Designing a nanobody against a Streptomyces acyl carrier protein

The target, an acyl carrier protein from Streptomyces: MPTDTEPAMPTDSGVPTDAEPVDSRSMAVDCGSMAVDVARIVADLLDVDQAGLTPATLLADIEGWDSVNQLRLLLHLERDLSAPLDYDRFLSAASLADLVLLARHTAAGTA

The starting nanobody, numbered sequentially rather than by an antibody scheme: DVQLVESGGGLVQPGGSLRLSCAASESTLSIYSVAWYRQGPGEQRELVAVIVSQGKTLYADSVKGRFTISRDNAKNMVYLLMSNLRPEDTAVYYCNRGSSGPWGQGTQVTVSS

Computed backbone of the complex, before any changes:
């Protein structure tokens, strides 16, 4: 019997874990002794109402978003996480969920 | 809590140059993004330049081509080299690892014709 059939096994490279999706109540990132609330940081920096921010919110759609405030957010997040953010990933973030996932990755890598 | 200390300000003529220094006494600046801000008389504090943790540098449009931010990891220092200074560059300059307080005392730069 030929055994040359290659089974179509899933390759786990690049597949996300079973981590819970980002929602509006889980935009905080646990980094040891404190939680970093990404939505609150964005709301405070841009002086907008946090209640209007959701994980799907596009950063570019938030009032006051520009390249300067993007850099201020980078600095604020790195300080609160006590860890450097990957700059290319940060620039690639389009939504609040993207920032939360980046912050989670950053916090996990430094724990 | 890391306290950053600014120095190197002074009085300079238009067209002149100054180098500002940012020092940390207890922590390593080399792994963090560090920014220079300035606050002119009666103005809000504004971002001037950033050196990100991976070494890339970014500048406000008003200072591009005139200011250079740099880092010396061996000395644990961040610098702002200001060239071709103009009266509108007059401000107290601050360095910070974040976008909010705490702030140091800053260093005064005065460009006077």
């Amino acid at each position: 019997m030929p055994t040359d059939t290659e089974p179509a096994m899933p390759t786990d490279s690049g597949v996300p874990t079973d981590a819970e999706p980002v929602d509006s109540r889980s935009m905080a990132v646990d980094c040891g002794s404190m939680a970093v609330d990404v939505a609150r940081i964005v709301a405070d920096l841009l002086d907008v109402d946090q209640a209007g921010l959701t994980p799907a919110t596009l950063l570019a759609d938030i009032e006051g978003w520009d390249s300067v405030n993007q850099l201020r957010l980078l600095l604020h997040l790195e300080r609160d996480l006590s860890a450097p953010l990957d700059y290319d990933r940060f620039l690639s973030a389009a939504s609040l969920a993207d920032l939360v996932l980046l912050a989670r990755h950053t916090a996990a890598g430094t724990a | 809590d890391v306290q950053l200390v600014e120095s190197g300000g002074g009085l300079v003529q238009p067209g002149g140059s100054l180098r500002l220094s940012c020092a940390a006494s207890e922590s390593t600046l080399s792994i963090y993004s560090v920014a220079w801000y300035r606050q002119g008389p009666g103005e809000q504090r504004e971002l001037v330049a950033v050196i990100v943790s991976q070494g890339k540098t970014l500048y406000a449009d008003s200072v591009k081509g005139r200011f250079t931010i740099s880092r010396d990891n061996a000395k644990n220092m961040v610098y702002l080299l200001m060239s071709n200074l103009r009266p509108e560059d007059t401000a107290v300059y601050y360095c910070n690892r974040g976008s909010s307080g705490p702030w140091g005392q800053g260093t005064q730069v005065t460009v006077s014709s």

All structures and binding effects here come from computation, not from measurement.

1. What does V to P at position 34, in the binder's CDR1, do? Result: It is predicted to impair binding. V34 only grazes target L75, and proline makes no steady contact. New contacts form with target P84 and L85, but binder A35 leaves target L75 and binder N96 loses its hydrogen bond to target R79. Proline's rigid backbone may disturb the surrounding residues.

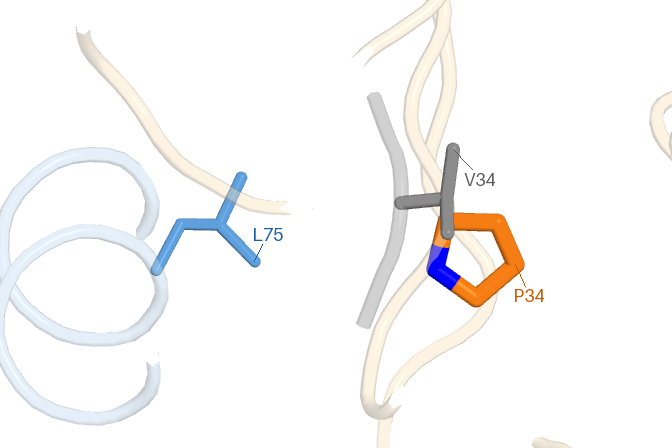
V to P at position 34 near target L75, with the old side chain gray, the new one orange and target residues blue. Throughout, dashed lines are the polar contacts of just the one model drawn; some don't hold up in repeat predictions, and the text doesn't count them.

2. How do Y to D at position 32 (CDR1) and S to L at position 99 (CDR3) fare? Result: The pair is expected to hurt. D32 gives up the tyrosine's packing on target S82. L99 lies against target R72, L75 and H76 but cannot make serine's hydrogen bonds. The binder shifts, losing contacts with target V68, L75 and E78 while reaching S67.

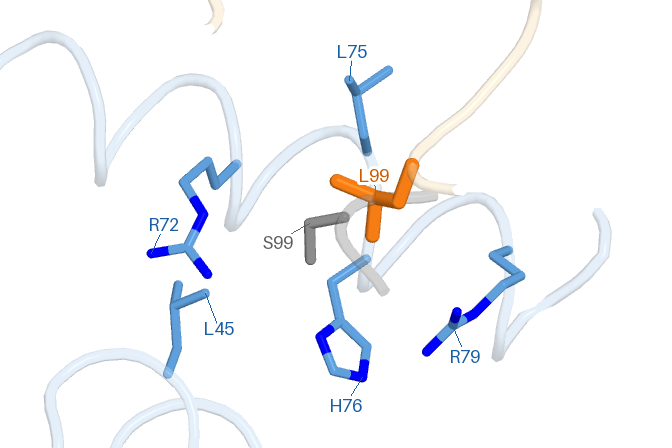
S to L at position 99, with target R72, L75 and H76.

3. What about I to R at position 31 with Y to F at position 32, both in CDR1? Result: This is a predicted gain, and the variant becomes the current lead. R31, like isoleucine, just brushes target P84. F32 keeps the packing on target S82 and adds A83, though binder L58 leaves target Y87. A ring without a hydroxyl may suit this target loop, but neither substitution is tested alone.

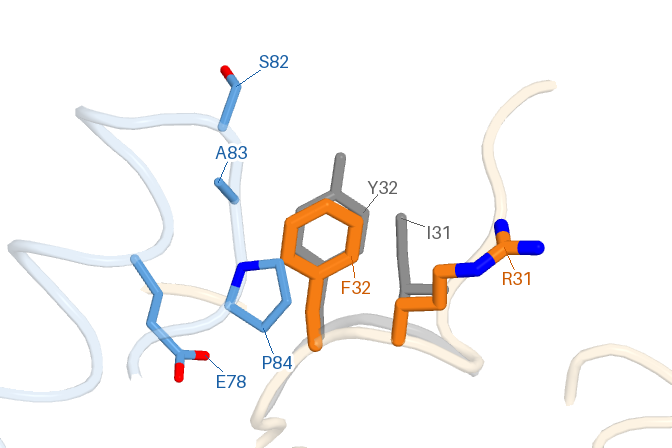
I to R at position 31 and Y to F at position 32, with target S82, A83 and P84.

4. What happens with L to N at position 58 (CDR2) and S to I at position 99? Result: The variant is predicted to bind much worse. N58 still rests on target L71 and adds a hydrogen bond to Y87. I99 packs against target R72, L75 and H76 but loses serine's hydrogen bonds to H76 and the R72 backbone, a possible source of the penalty.

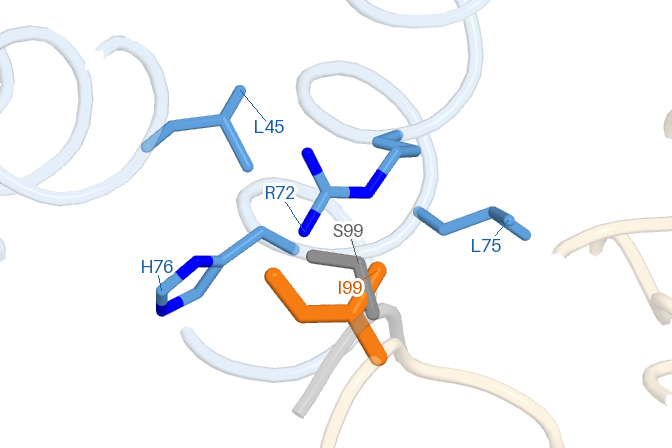
S to I at position 99, with target R72, L75 and H76.

5. How does S to E at position 99 do alone? Result: It is a predicted loss. Glutamate keeps a hydrogen bond to target H76 and forms a salt bridge with R72, in place of serine's bond to the R72 backbone. These contacts look favorable and do not explain the outcome.

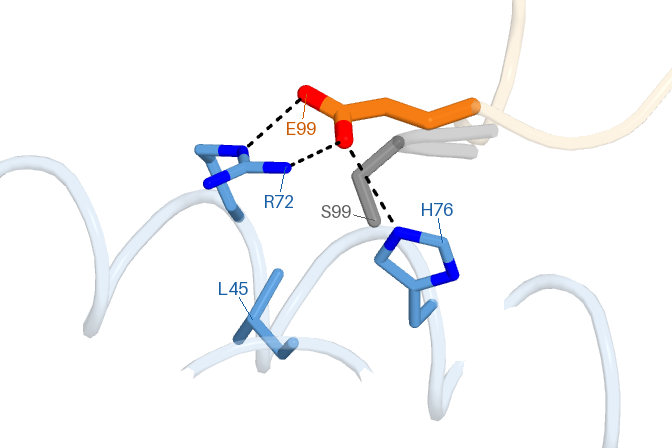
S to E at position 99, with target R72 and H76.

6. What if V to T at position 52 (CDR2), L to N at position 58 and S to E at position 99 come together? Result: They are predicted to improve binding, and all three enter the current lead. T52 packs on target Y87 as valine did, N58 hydrogen-bonds to that tyrosine, and E99 engages target R72 and H76. Target R79 now bonds to the backbone of binder G98 instead of binder N96, S100 and G101. Since E99 alone is a predicted loss, the gain seems to need one or both CDR2 substitutions.

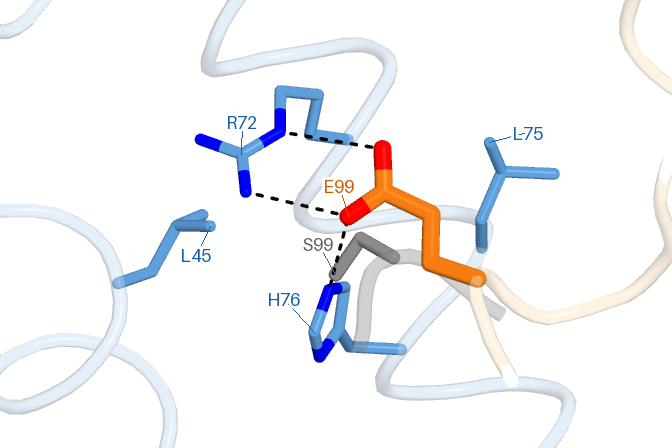
S to E at position 99, with target R72, L75 and H76.

7. What follows from S to K at position 33 (CDR1) and Q to F at position 54 (CDR2)? Result: A large loss is predicted. In the current lead, S33 hydrogen-bonds to target E78 and Q54 to the backbone of target L85. The variant cannot be placed reliably on the target. Lysine may be too long for serine's spot, and phenylalanine's side chain cannot replace glutamine's bond.

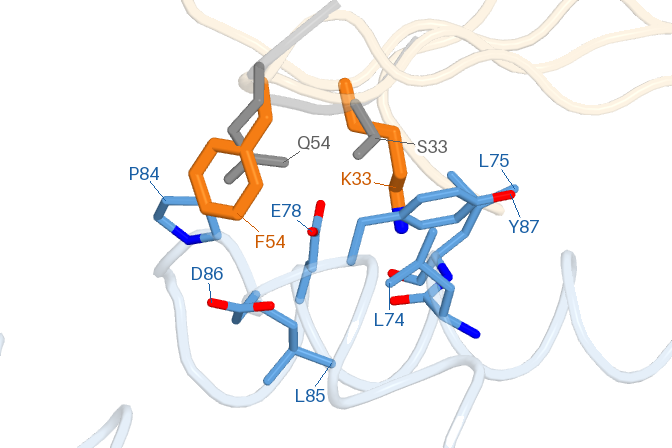
S to K at position 33 and Q to F at position 54, laid onto the earlier design's pose, with target E78 and L85.

8. What is the effect of R to G at position 31? Result: Predicted binding is essentially unchanged, and the current lead keeps R31. Either residue only skims target P84. The arginine side chain appears to contribute little, which hints that F32 matters more in trial 3.

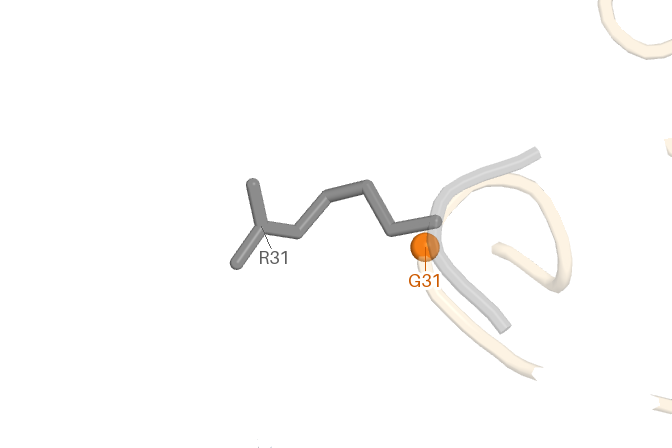
R to G at position 31, with no target residue close enough to be drawn.

9. How does V to D at position 50, in CDR2, fare? Result: It is expected to hurt badly. V50 sits against target L71 and L75, on the hydrophobic face of a helix, and with aspartate no dependable pose emerges. Burying a charge against leucines is probably too costly.

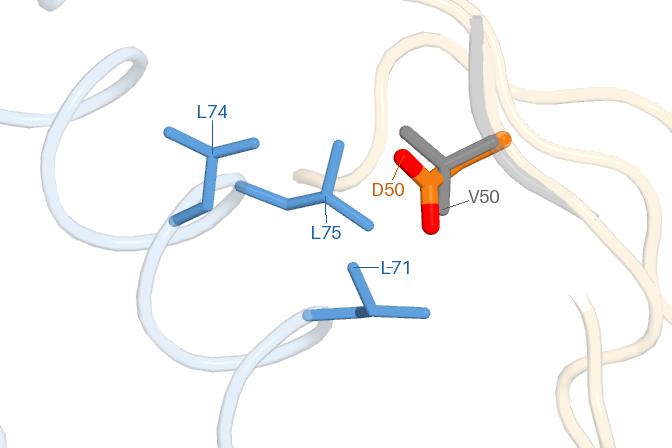
V to D at position 50, laid onto the earlier design's pose, with target L71, L74 and L75.

10. What does K to Q at position 56, in CDR2, bring? Result: The design is predicted to bind better and becomes the current lead. Glutamine keeps lysine's packing on target Y87 but gives up a salt bridge with target D88. The contacts do not account for the gain, although exposed salt bridges are often worth little.

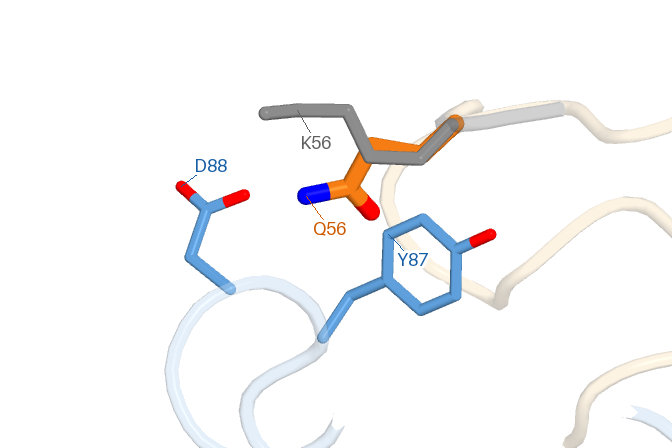
K to Q at position 56, with target Y87 and D88.

11. What about T to V at position 52 with E to V at position 99? Result: Together they are predicted to impair binding severely. V52 touches target L74 as well as Y87. V99 packs against target L45, R72 and H76 without glutamate's salt bridge or hydrogen bond, and binder G98 lets go of target R79. The extra hydrophobic contact apparently does not repay the lost polar bonds.

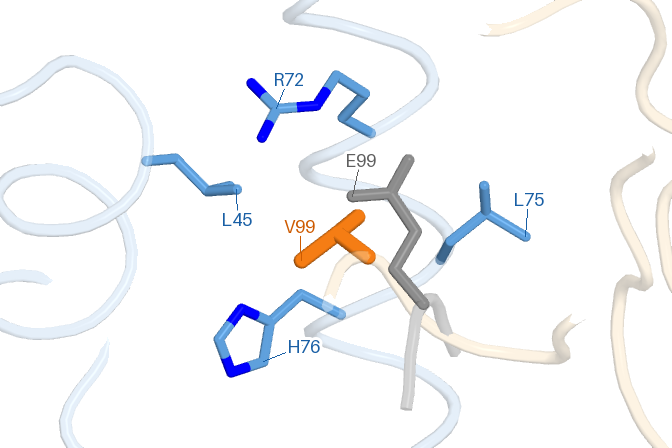
E to V at position 99, with target L45, R72 and H76.

12. How do S to A at position 33 and E to R at position 99 perform? Result: The predicted loss is large. No trustworthy pose is found, so the reasons are inferred from the current lead. Alanine lacks the hydroxyl that bonds to target E78, and arginine would bring a positive charge toward target R72.

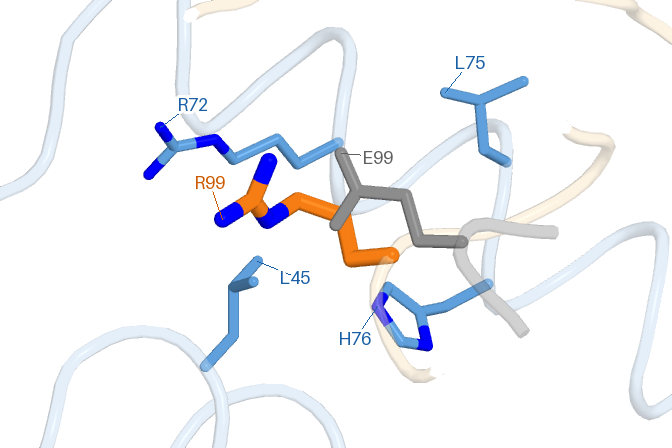
E to R at position 99, with target R72, L75 and H76.

13. What comes of V to N at position 50, T to S at position 57 (CDR2) and E to Y at position 99? Result: This variant is predicted to bind far worse. N50 scarcely reaches target L71 and L74, losing valine's packing, and position 57 loses its faint touch on target Y87. Y99 hydrogen-bonds to target R72 but cannot form the salt bridge. The changes at 50 and 99 are both plausible causes.

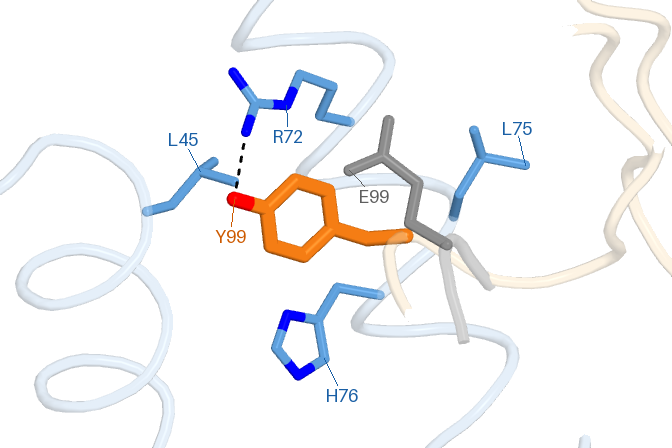
E to Y at position 99, with target L45, R72 and H76.

14. What happens with S to T at position 33 and E to W at position 99? Result: They are expected to hurt a great deal. T33 preserves the hydrogen bonding to target E78 and adds packing on L75. W99 covers target L45, R72 and H76 and still bonds to H76, but the salt bridge goes. Target R79 switches from binder G98 back to S100 and G101. Tryptophan is the more obvious suspect, though threonine is not cleared.

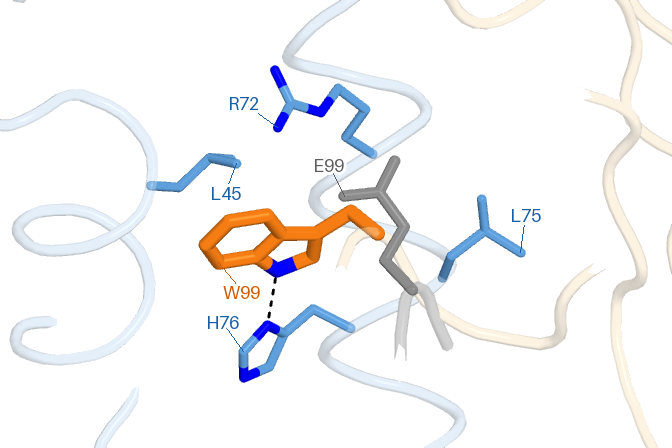
E to W at position 99, with target L45, R72 and H76.

15. What do R to Y at position 31, V to T at position 50 and G to A at position 98 (CDR3) do? Result: Predicted binding is much worse. The binder moves, so that Y31 meets target R89 and H105, and A98 meets target A94 instead of R79. T50 leaves target L71 and L75 and only grazes target L58. Binder F32, S33 and A35 also lose contacts, and the move cannot be traced to one substitution.

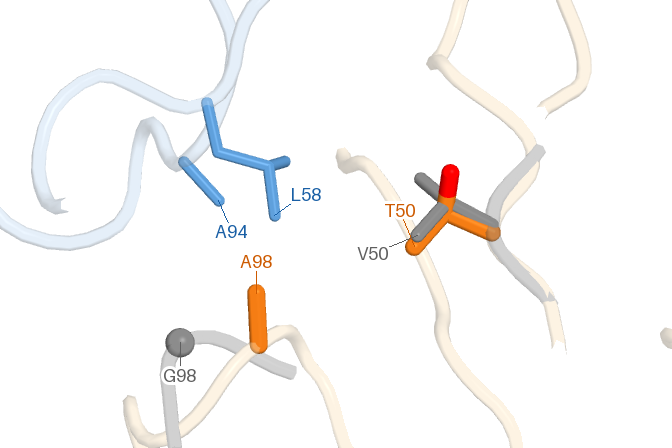
G to A at position 98 and V to T at position 50, with the old binder laid onto the new pose and target L58 and A94 drawn.

16. What about F to K at position 32, S to V at position 33 and S to Q at position 100 (CDR3)? Result: The set is predicted to impair binding sharply. K32 loses the ring's contact with target S82, and V33 presses on target L75 and E78 without hydrogen bonding. Q100 gains packing on target R79 and binder S53 bonds to target E78, but these seem not to offset the CDR1 losses.

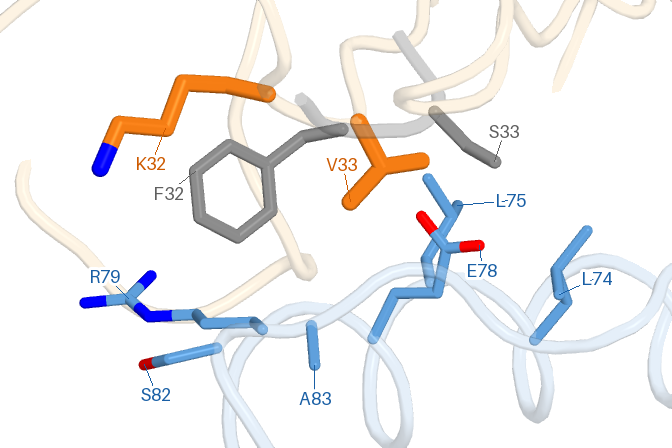
S to V at position 33 and F to K at position 32, with target L75, E78 and S82.

17. How does S to Y at position 33 do alone? Result: It brings a large predicted loss. Serine bonds to target E78 through both backbone and side chain, whereas the tyrosine variant finds no convincing pose. A hydroxyl alone is apparently not enough, and the ring is probably too bulky here.

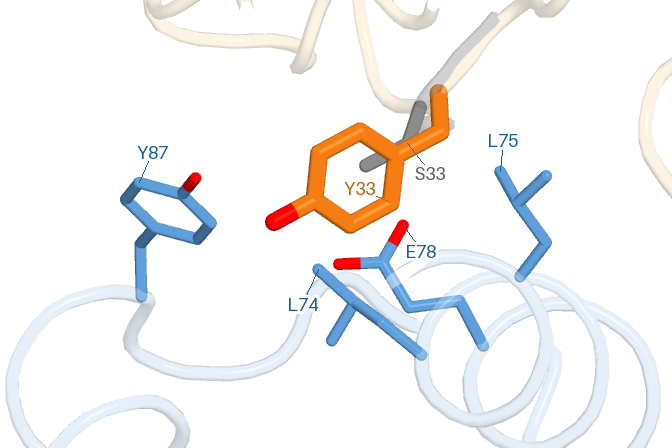
S to Y at position 33, with target L74, L75, E78 and Y87.

18. What follows from S to L at position 33 and E to A at position 99? Result: The design is predicted to bind far worse. L33 packs against target L74, L75 and E78 but makes no hydrogen bond. A99 keeps only packing on target H76, and binder G98 loses target R79. Removing polar anchors from both loops probably outweighs the added packing.

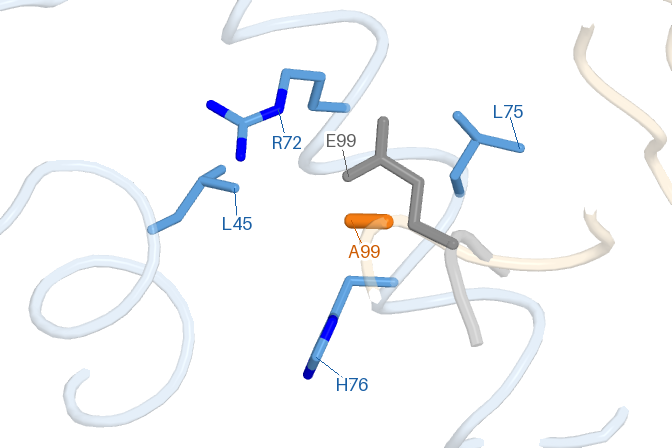
E to A at position 99, with target R72, L75 and H76.

19. How do F to Y at position 32 and Q to V at position 56 fare? Result: They are expected to hurt substantially. Y32 leaves target S82 and only brushes E78. V56 still packs on target Y87, but binder N58 loses its hydrogen bond there. Binder G98 releases target R79, and binder R97 comes close to that like charge. Tyrosine does reach S82 in the starting design, so its effect may depend on the other residues.

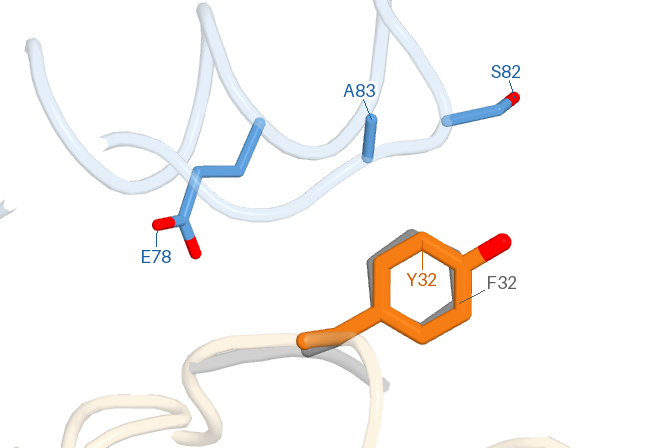
F to Y at position 32, with target E78, S82 and A83.

The best design is the one from trial 10, which is predicted to bind far better than the start and has a confidently modelled interface. It carries R31, F32, T52, Q56, N58 and E99.

Its sequence: DVQLVESGGGLVQPGGSLRLSCAASESTLSRFSVAWYRQGPGEQRELVAVITSQGQTNYADSVKGRFTISRDNAKNMVYLLMSNLRPEDTAVYYCNRGESGPWGQGTQVTVSS

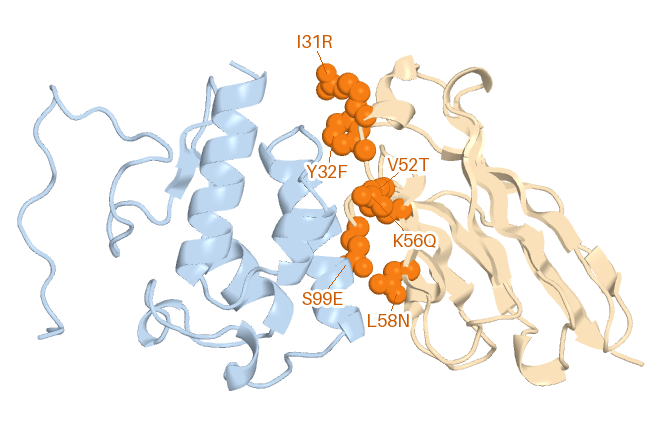
The final complex, with the target pale blue, the binder pale orange and the side chains that differ from the start as orange spheres.

Against this target, the predictions favor a hydrophobic center ringed by polar bonds. Binder A35, framework L47 and V50 cover target V68, L71 and L75, and position 50 does best with nonpolar valine. At position 33, a small serine bonding to target E78 is preferred, although only tyrosine is tested there alone. F32 suits the loop at target S82, while position 31 can do without a side chain.

Around target Y87, the predictions favor the neutral polar set of T52, Q56 and N58. Binder G98 offers its backbone to target R79, and E99 pairs with target R72 and H76, although glutamate comes out ahead only alongside T52 and N58. They argue against proline at position 34, a buried charge at 50 and bulk at 33. Less firmly, because the evidence comes from combined substitutions, they disfavor a charge at 32, polar residues at 50, and hydrophobic, aromatic or positive residues at 99.